The target is a protein from a sea star of the order Valvatida, with a lipocalin/cytosolic fatty-acid binding domain. Its site comprises a strand edge, a lysine-rich surface beside it, and a largely hydrophobic pocket bordered by helices.

Target sequence: MSGKGGFNVSGKWELESTKNYPEWLEDMGIPEAERQKSLANTPSLEIVHEGDTFDYVSRKGEVMKKVTKKIGEEYLDTAHGLSETRVPRWEGDKLVISAANNPPGRWTTTCELDCNRLLLTYTSHHDGKDGVTAKRWFARVGEPDSDFVLQQKTEQN

Starting binder, a 65-residue miniprotein: QKPIIVTDEDLQSFVNPQHMKEFIEKERKKREKAGGKNVKKFTDKLLKNLLDFGYEYMFFFFLFQ

Co-folded model of the target and the binder:
């Protein structure tokens, strides 16, 4: 059950369309080789969303990567070779991820549902001013694997 | 058939190659204790997958963020 009326991003999602994503990558200073990799191969998203907890799941053979984000919990974000402490927060019906201290930081990510699509919005920041805003829309292609949902126990405690 | 779970904390620790080696050794021992076969092939594939996840974590992990 999501914490916001009807907002539940659980699912398997595949990239459907984008706006300004190559421009955003360039504005963030991502090297051309890495930009081309990102543009050529965008992995599917598998998300398990329970209340204020989001698990991003990816598999390679017997190995499952499970990255957990929680509302209000700071984390070190190393995406795109950058390093910034960020925190996810609710802003209305949107999930907003931005700098934990001295906002707005290097970039802001917003996650929302838009007509049954998962919409991710990325805005770069330079000296506190907005730079490039990109959008990516993902279509729901299935439900999360129930085996991963059943493995929510903290067997590692 | 439980999957081997790798968290973002694990991935962050793997900047030190010794931590990755320790993780692999721990999983190798679990597979041997459970009677698993082809232990060398298992550890080679695990290493490759951890390196791939580490690269993705550092540069492409996301995108959702």
């Amino acid at each position: 059950m999501s914490g916001k009326g009807g907002f539940n991003v659980s699912g398997k999602w595949e990239l459907e369309s984008t706006k300004n994503y190559p421009e955003w990558l360039e504005d963030m200073g991502i090297p051309e080789a890495e930009r081309q990799k990102s543009l050529a191969n965008t992995p599917s998203l598998e998300i398990v969303h329970e209340g204020d907890t989001f698990d991003y799941v990816s598999r390679k053979g017997e190995v499952m990567k499970k990255v957990t984000k929680k509302i209000g919990e700071e984390y070190l974000d190393t995406a795109h070779g950058l390093s910034e402490t960020r925190v996810p927060r609710w802003e209305g019906d949107k999930l907003v991820i931005s700098a934990a201290n001295n906002p707005p930081g290097r970039w802001t990510t917003t996650c929302e549902l838009d007509c049954n699509r998962l919409l991710l919005t990325y805005t770069s920041h330079h000296d506190g001013k907005d730079g490039v805003t990109a959008k990516r829309w993902f279509a729901r292609v299935g439900e999360p694997d129930s085996d991963f949902v059943l493995q929510q126990k903290t067997e590692q405690n | 058939q439980k999957p081997i779970i790798v968290t973002d904390e694990d991935l962050q620790s793997f900047v030190n190659p010794q931590h990755m080696k320790e993780f692999i050794e721990k999983e190798r021992k679990k597979r041997e204790k459970a009677g698993g076969k082809n232990v060398k092939k298992f550890t080679d594939k695990l290493l490759k997958n951890l390196l791939d996840f580490g690269y993705e974590y550092m540069f492409f992990f996301f995108l959702f963020q």

Every effect described rests on a computed model of the complex, so neither structures nor outcomes are measured. All substitutions are in the binder, and each mutant is compared with the parent, the best design so far.

Binder Gln65 ends the tail, against target Tyr75 and Asp77. How does Q65W affect affinity?

Predicted affinity increases, and this mutant becomes the parent. Trp65 keeps the backbone hydrogen bonds to target Arg86 and Thr109 and reaches Phe54, Leu95, Ile97 and Cys111, probably burying more nonpolar surface.

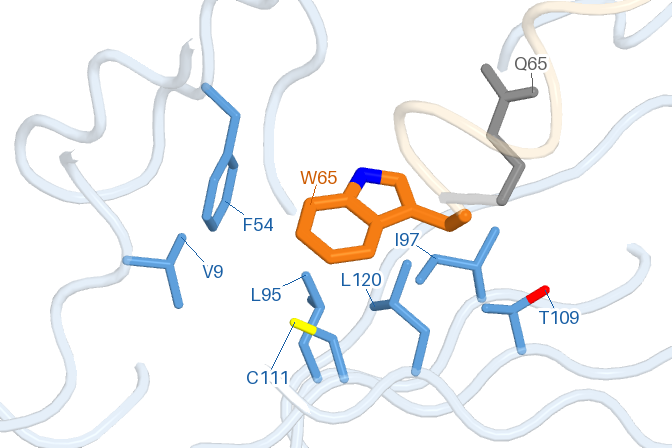
Q65W near target Phe54, Leu95 and Ile97, with the old side chain gray, the new one orange and target residues blue. Each close-up shows one of several predicted models, with close polar atoms joined by dashes; the discussion ignores those that don't recur across predictions.

Binder Lys2 has no steady contact, Phe53 lies against target Ser58, Lys60, Val63 and Lys65, and Phe64 meets target Phe54. Do K2Q, F53Y and F64H improve or spoil binding?

They spoil predicted binding badly. No reliable complex emerges; making two packing rings more polar may be responsible.

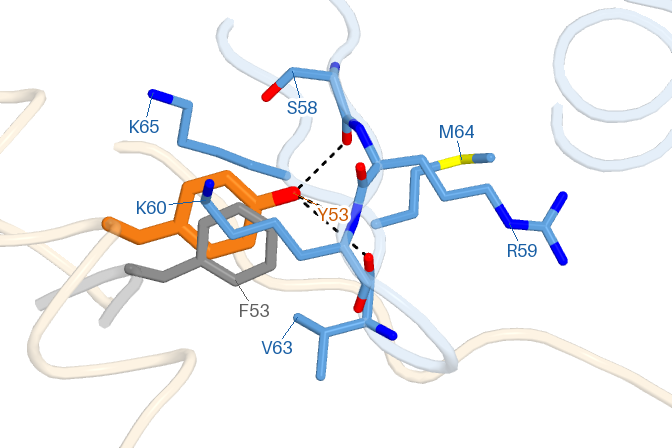
F53Y near target Ser58, Lys60, Val63 and Lys65.

Binder Asp8, in the first helix, pairs with target Lys69. In the third helix, Phe53 covers target Val63 and its neighbors, while Phe59 grazes Glu34 and His80. What do D8E, F53L and F59Y do to the complex?

They strengthen it in the model and are carried forward. Glu8 keeps the salt bridge, Leu53 retains most of the packing, Tyr59 settles against target Glu34 and His80, and binder Glu56 gains a hydrogen bond to target Ser58. The credit cannot be divided among the three.

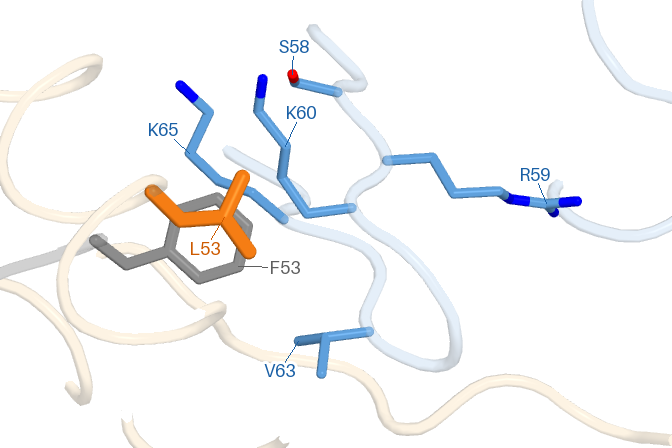
F53L near target Ser58, Lys60, Val63 and Lys65.

Binder Val6, in the strand, touches target Val63 and makes backbone hydrogen bonds with Met64 and Lys66. Is V6I a gain or a loss?

Seemingly neither, by prediction, so the parent stays. Ile6 adds contact with target Lys65, but the binder shifts and loses some tail packing, perhaps cancelling the benefit.

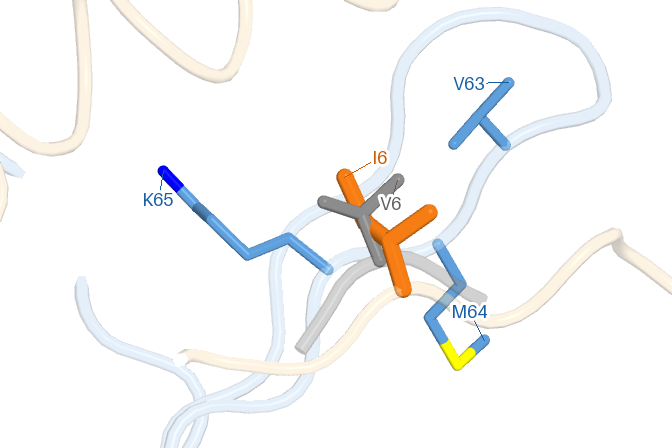
V6I beside target Val63, Met64 and Lys65.

Binder Arg31, in the second helix, brushes target Glu62. Glu56 bonds to target Ser58 and Lys65, and Phe62 nestles among Trp24, His80 and Trp107. What word describes the consequence of R31K, E56A and F62Y?

Decline, and a steep predicted one. The model finds no dependable arrangement. Alanine cannot make either of glutamate's polar bonds, a plausible contributor.

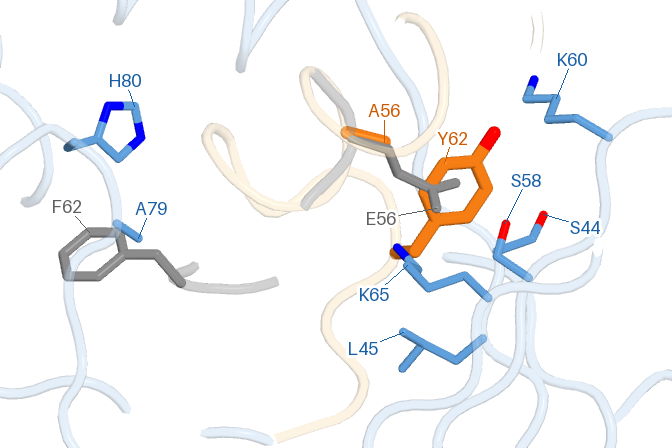
F62Y and E56A on the parent's pose, near target Leu45, Ser58, Lys65 and His80.

Binder Glu8 and Glu56 pair with target Lys69 and Lys65 respectively, while Leu50 skims Val63. Is it true that E8Y, L50Q and E56L leave binding unaffected?

No, predicted binding drops sharply. The binder's placement becomes uncertain, possibly because two acids facing lysines disappear together.

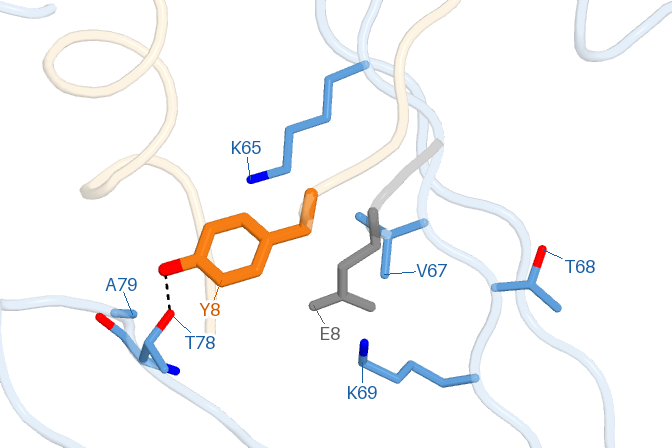
E8Y near target Val67 and Lys69.

Binder Lys2, in the opening loop, lightly touches target Gln151 and Thr154. Evaluate the effect of K2N.

There is no discernible effect on predicted affinity, and the parent is kept. Asn2 only grazes target Gln151, suggesting a peripheral position.

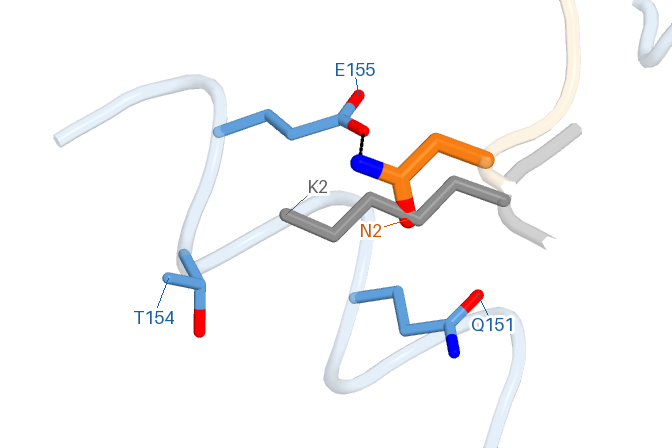
K2N near target Gln151 and Thr154.

Binder Pro3 rests on target Met64, while Arg31 and Leu50 just reach Glu62 and Val63 respectively. Do P3A, R31M and L50A help or harm binding?

They harm it greatly in the prediction, leaving no trustworthy complex. These modest contacts hardly explain so large a loss.

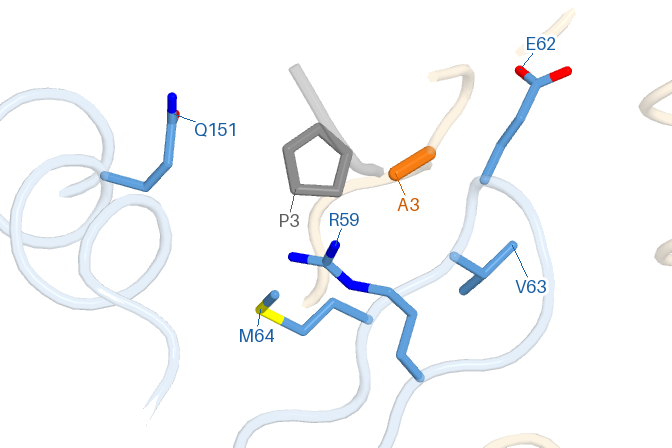
P3A on the parent's pose, near target Glu62, Val63 and Met64.

Binder Phe42, in the third helix, grazes target Glu62. In the tail, Phe62 meets target Trp24, His80 and Trp107, and Phe64 meets Leu45, Tyr56 and Leu120. What do F42V, F62Y and F64H do to the complex?

They weaken the modelled complex severely. Val42 still grazes target Glu62, Tyr62 moves to Leu45, and His64 holds no steady contact. The more polar rings may suit these pocket positions poorly.

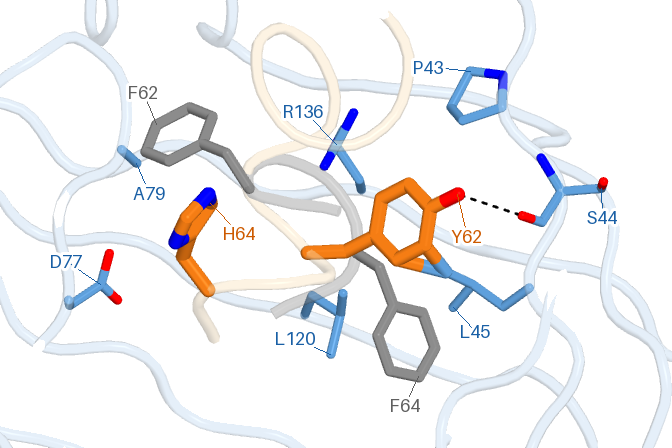
F62Y and F64H, with the parent laid onto the mutant's pose, near target Leu45, Ala79 and Leu120.

Binder Pro3 touches target Met64, Met58 skims His80, and Leu63 lies against Tyr21, Trp24 and Leu25. Are P3H, M58Y and L63Y a gain or a loss?

The prediction is a wash, and the parent remains. His3 adds target Glu62, and Tyr58 stays marginal. Tyr63 gains a hydrogen bond to target His80 but loses a backbone bond to Arg136, possibly an even trade.

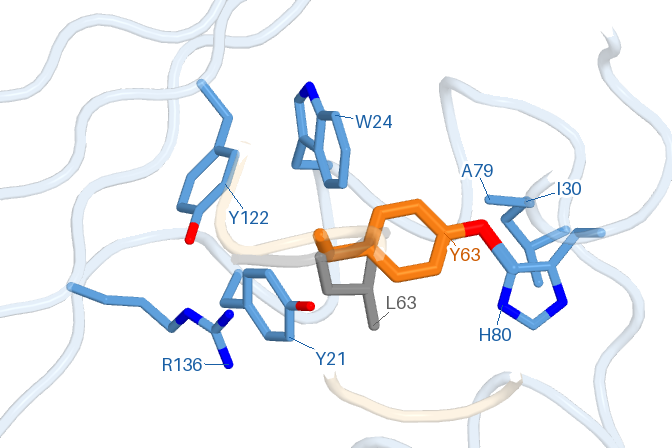
L63Y near target Tyr21, Trp24, His80 and Arg136.

Binder Leu46 brushes target Val63, Leu53 sits between Ser58, Lys60, Val63 and Lys65, and Phe64 contacts Leu45, Tyr56 and Leu120. What follows from L46S, L53K and F64Y?

Deterioration, predicted to be large. Ser46 bonds to target Glu62, but the binder shifts, Lys53 loses steady contact and Tyr64 scarcely engages. Nearby target lysines may repel Lys53.

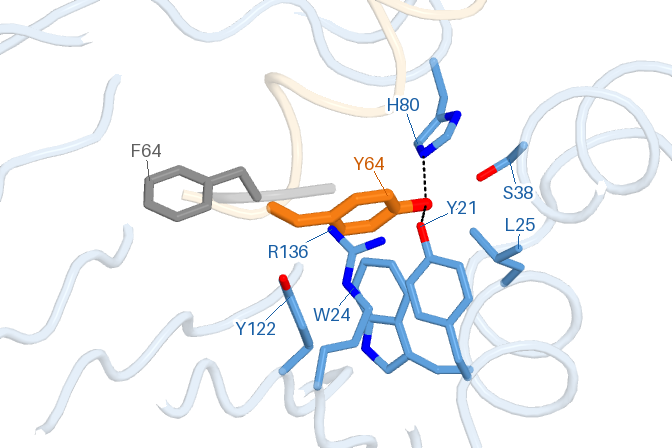
F64Y near target Tyr21, Tyr122 and Arg136.

Binder Asn49 hydrogen-bonds to the backbone of target Lys60, Leu50 skims Val63, and Phe64 sits against Leu45, Tyr56 and Leu120. Would N49H, L50F and F64L leave binding unchanged?

No, computed binding falls a long way. Phe50 gains packing on target Val63, but His49 loses the hydrogen bond and Leu64 misses Leu120. The binder shifts, and the added bulk may unseat its third helix.

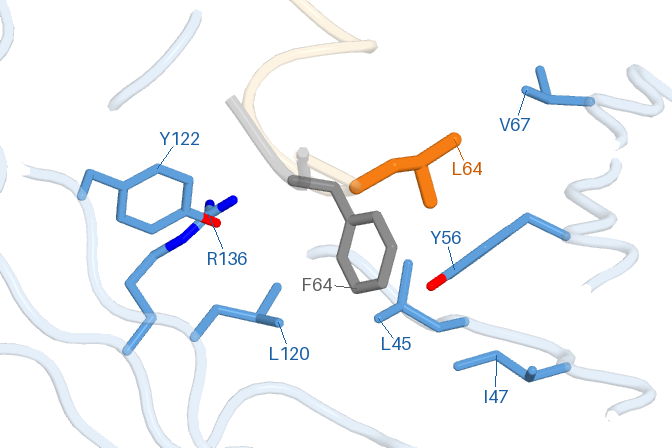
F64L near target Leu45, Tyr56 and Leu120.

Binder Lys2 grazes target Gln151, Pro3 meets Met64, and Glu56 engages Ser58 and Lys65. How do K2L, P3R and E56T affect affinity?

Predicted affinity decreases greatly, with no credible placement. Threonine is short and uncharged, so the missing salt bridge is one suspect.

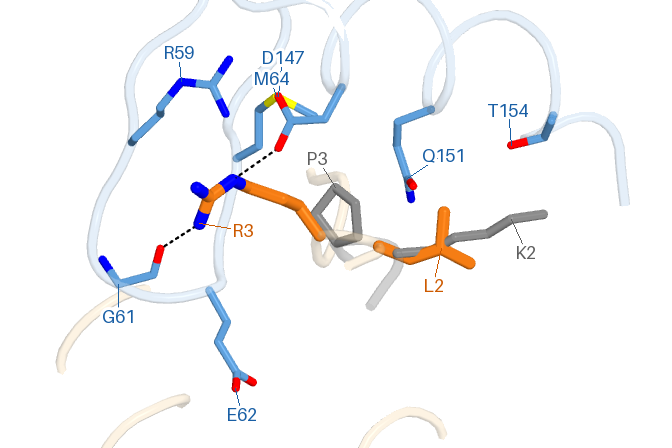
P3R and K2L near target Glu62, Met64 and Gln151.

Binder Glu56 makes a hydrogen bond to target Ser58 and a salt bridge to Lys65. Does E56L alone improve or spoil binding?

It spoils predicted binding severely, and the model cannot place the binder with confidence. This isolates position 56: leucine can make neither bond, and losing them may also account for the earlier mutants lacking this glutamate.

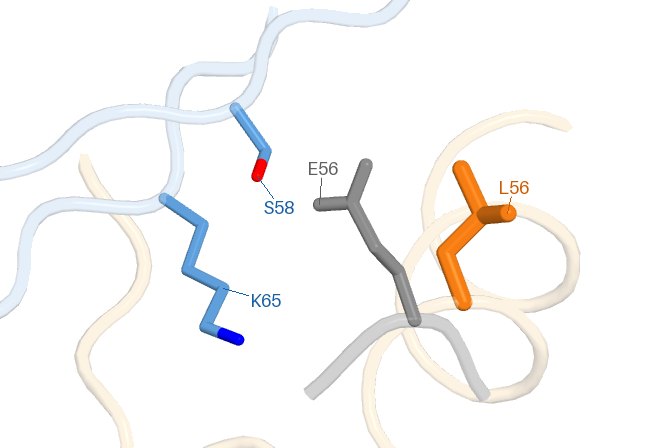
E56L beside target Ser58 and Lys65.

Binder Val6 touches target Val63, Gly54 in the third helix has no steady contact, and Trp65 lies among Tyr56, Pro88, Leu95 and Ile97. What do V6I, G54F and W65Q do to the complex?

They strengthen it in the prediction, giving a new parent. Ile6 adds target Lys65, the new phenylalanine makes no steady contact, and Gln65 touches only lightly. The binder shifts, with Phe61 reaching target Trp24, Leu25 and Ile30, and Phe64 occupying much of tryptophan's former place. This repacking may explain why tryptophan, helpful earlier, is dispensable here, though no single substitution can be credited.

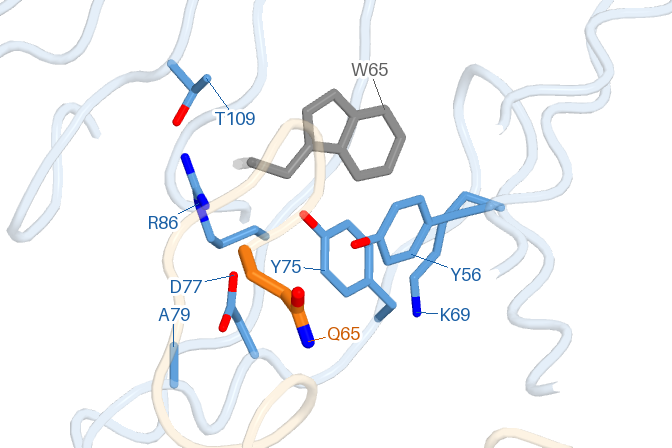
W65Q near target Tyr56, Tyr75, Asp77 and Arg86.

Binder Ile4 pairs through its backbone with target Glu62 and Met64, Asp52 rests on Lys60, and Leu53 lies between Lys60, Val63 and Lys65. Are I4S, D52N and L53R a gain or a loss?

They are a heavy predicted loss, with no convincing complex. Removing an acid and adding a positive charge beside target lysines is probably unfavorable, and serine may weaken the strand.

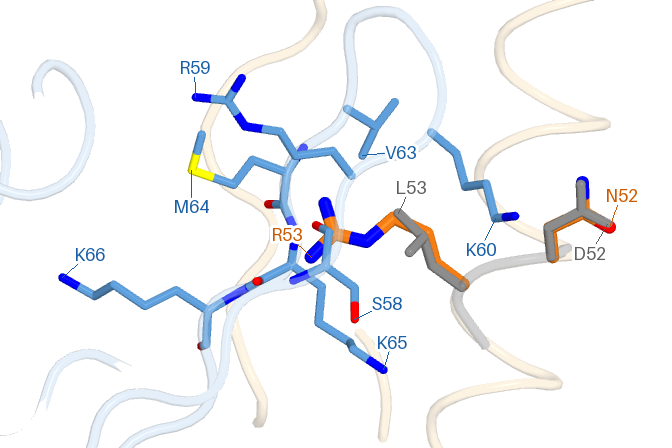
L53R and D52N on the parent's pose, near target Lys60, Val63 and Lys65.

Binder Glu56 bonds to target Ser58 and Lys65, Tyr59 lies against Glu34 and His80, and Phe64 sits among Phe54, Tyr75, Leu95 and Ile97. Which word sums up E56Q, Y59E and F64I?

Decline, a large one in the model. Gln56 hydrogen-bonds to both partners but lacks the charge, Glu59 trades packing for a salt bridge to target Lys37, and Ile64 reaches less of the pocket. Any of these could contribute.

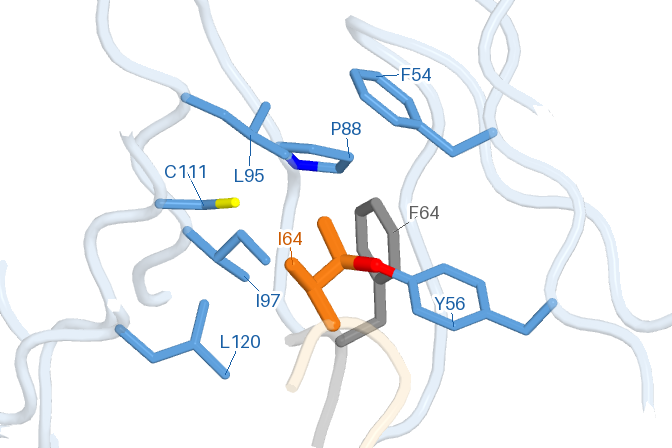
F64I near target Phe54, Tyr56, Leu95 and Ile97.

The best design carries V6I, D8E, F53L, G54F and F59Y, with Gln65 restored. Its interface is modelled confidently, and it is predicted to bind far better than the start.

Final binder: QKPIIITEEDLQSFVNPQHMKEFIEKERKKREKAGGKNVKKFTDKLLKNLLDLFYEYMYFFFLFQ

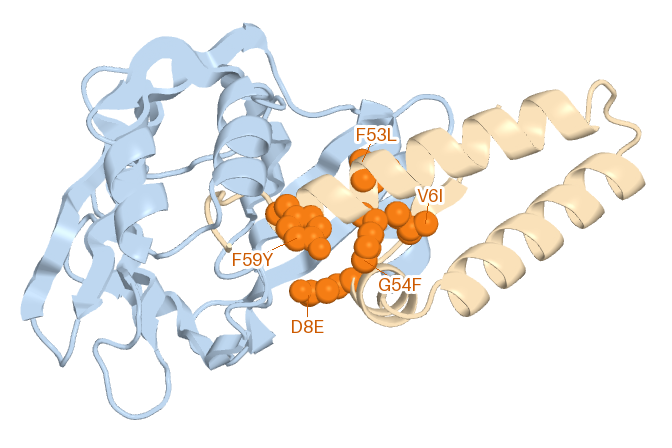
The final complex, with the target pale blue, the binder pale orange and side chains that differ from the start as orange spheres.

The predictions favor a binder whose strand, at positions 4 to 6, pairs with target Glu62, Met64 and Lys66, and whose acids face the lysines. The clearest preference is for Glu56 against target Ser58 and Lys65, accompanied by an acid at 8 for Lys69. The favored helix offers Asn49 to the backbone of target Lys60, leucine at 53 over Val63, and tyrosine at 59 against His80. Hydrophobic side chains at 61 to 64 fill the pocket, notably Phe61 by target Trp24 and Phe64 by Leu95 and Ile97.

The predictions argue against removing the charge at 56. Less firmly, since these changes always came in combinations, they disfavor positive residues at 53, tyrosine at 62, and polar or smaller replacements for Phe64.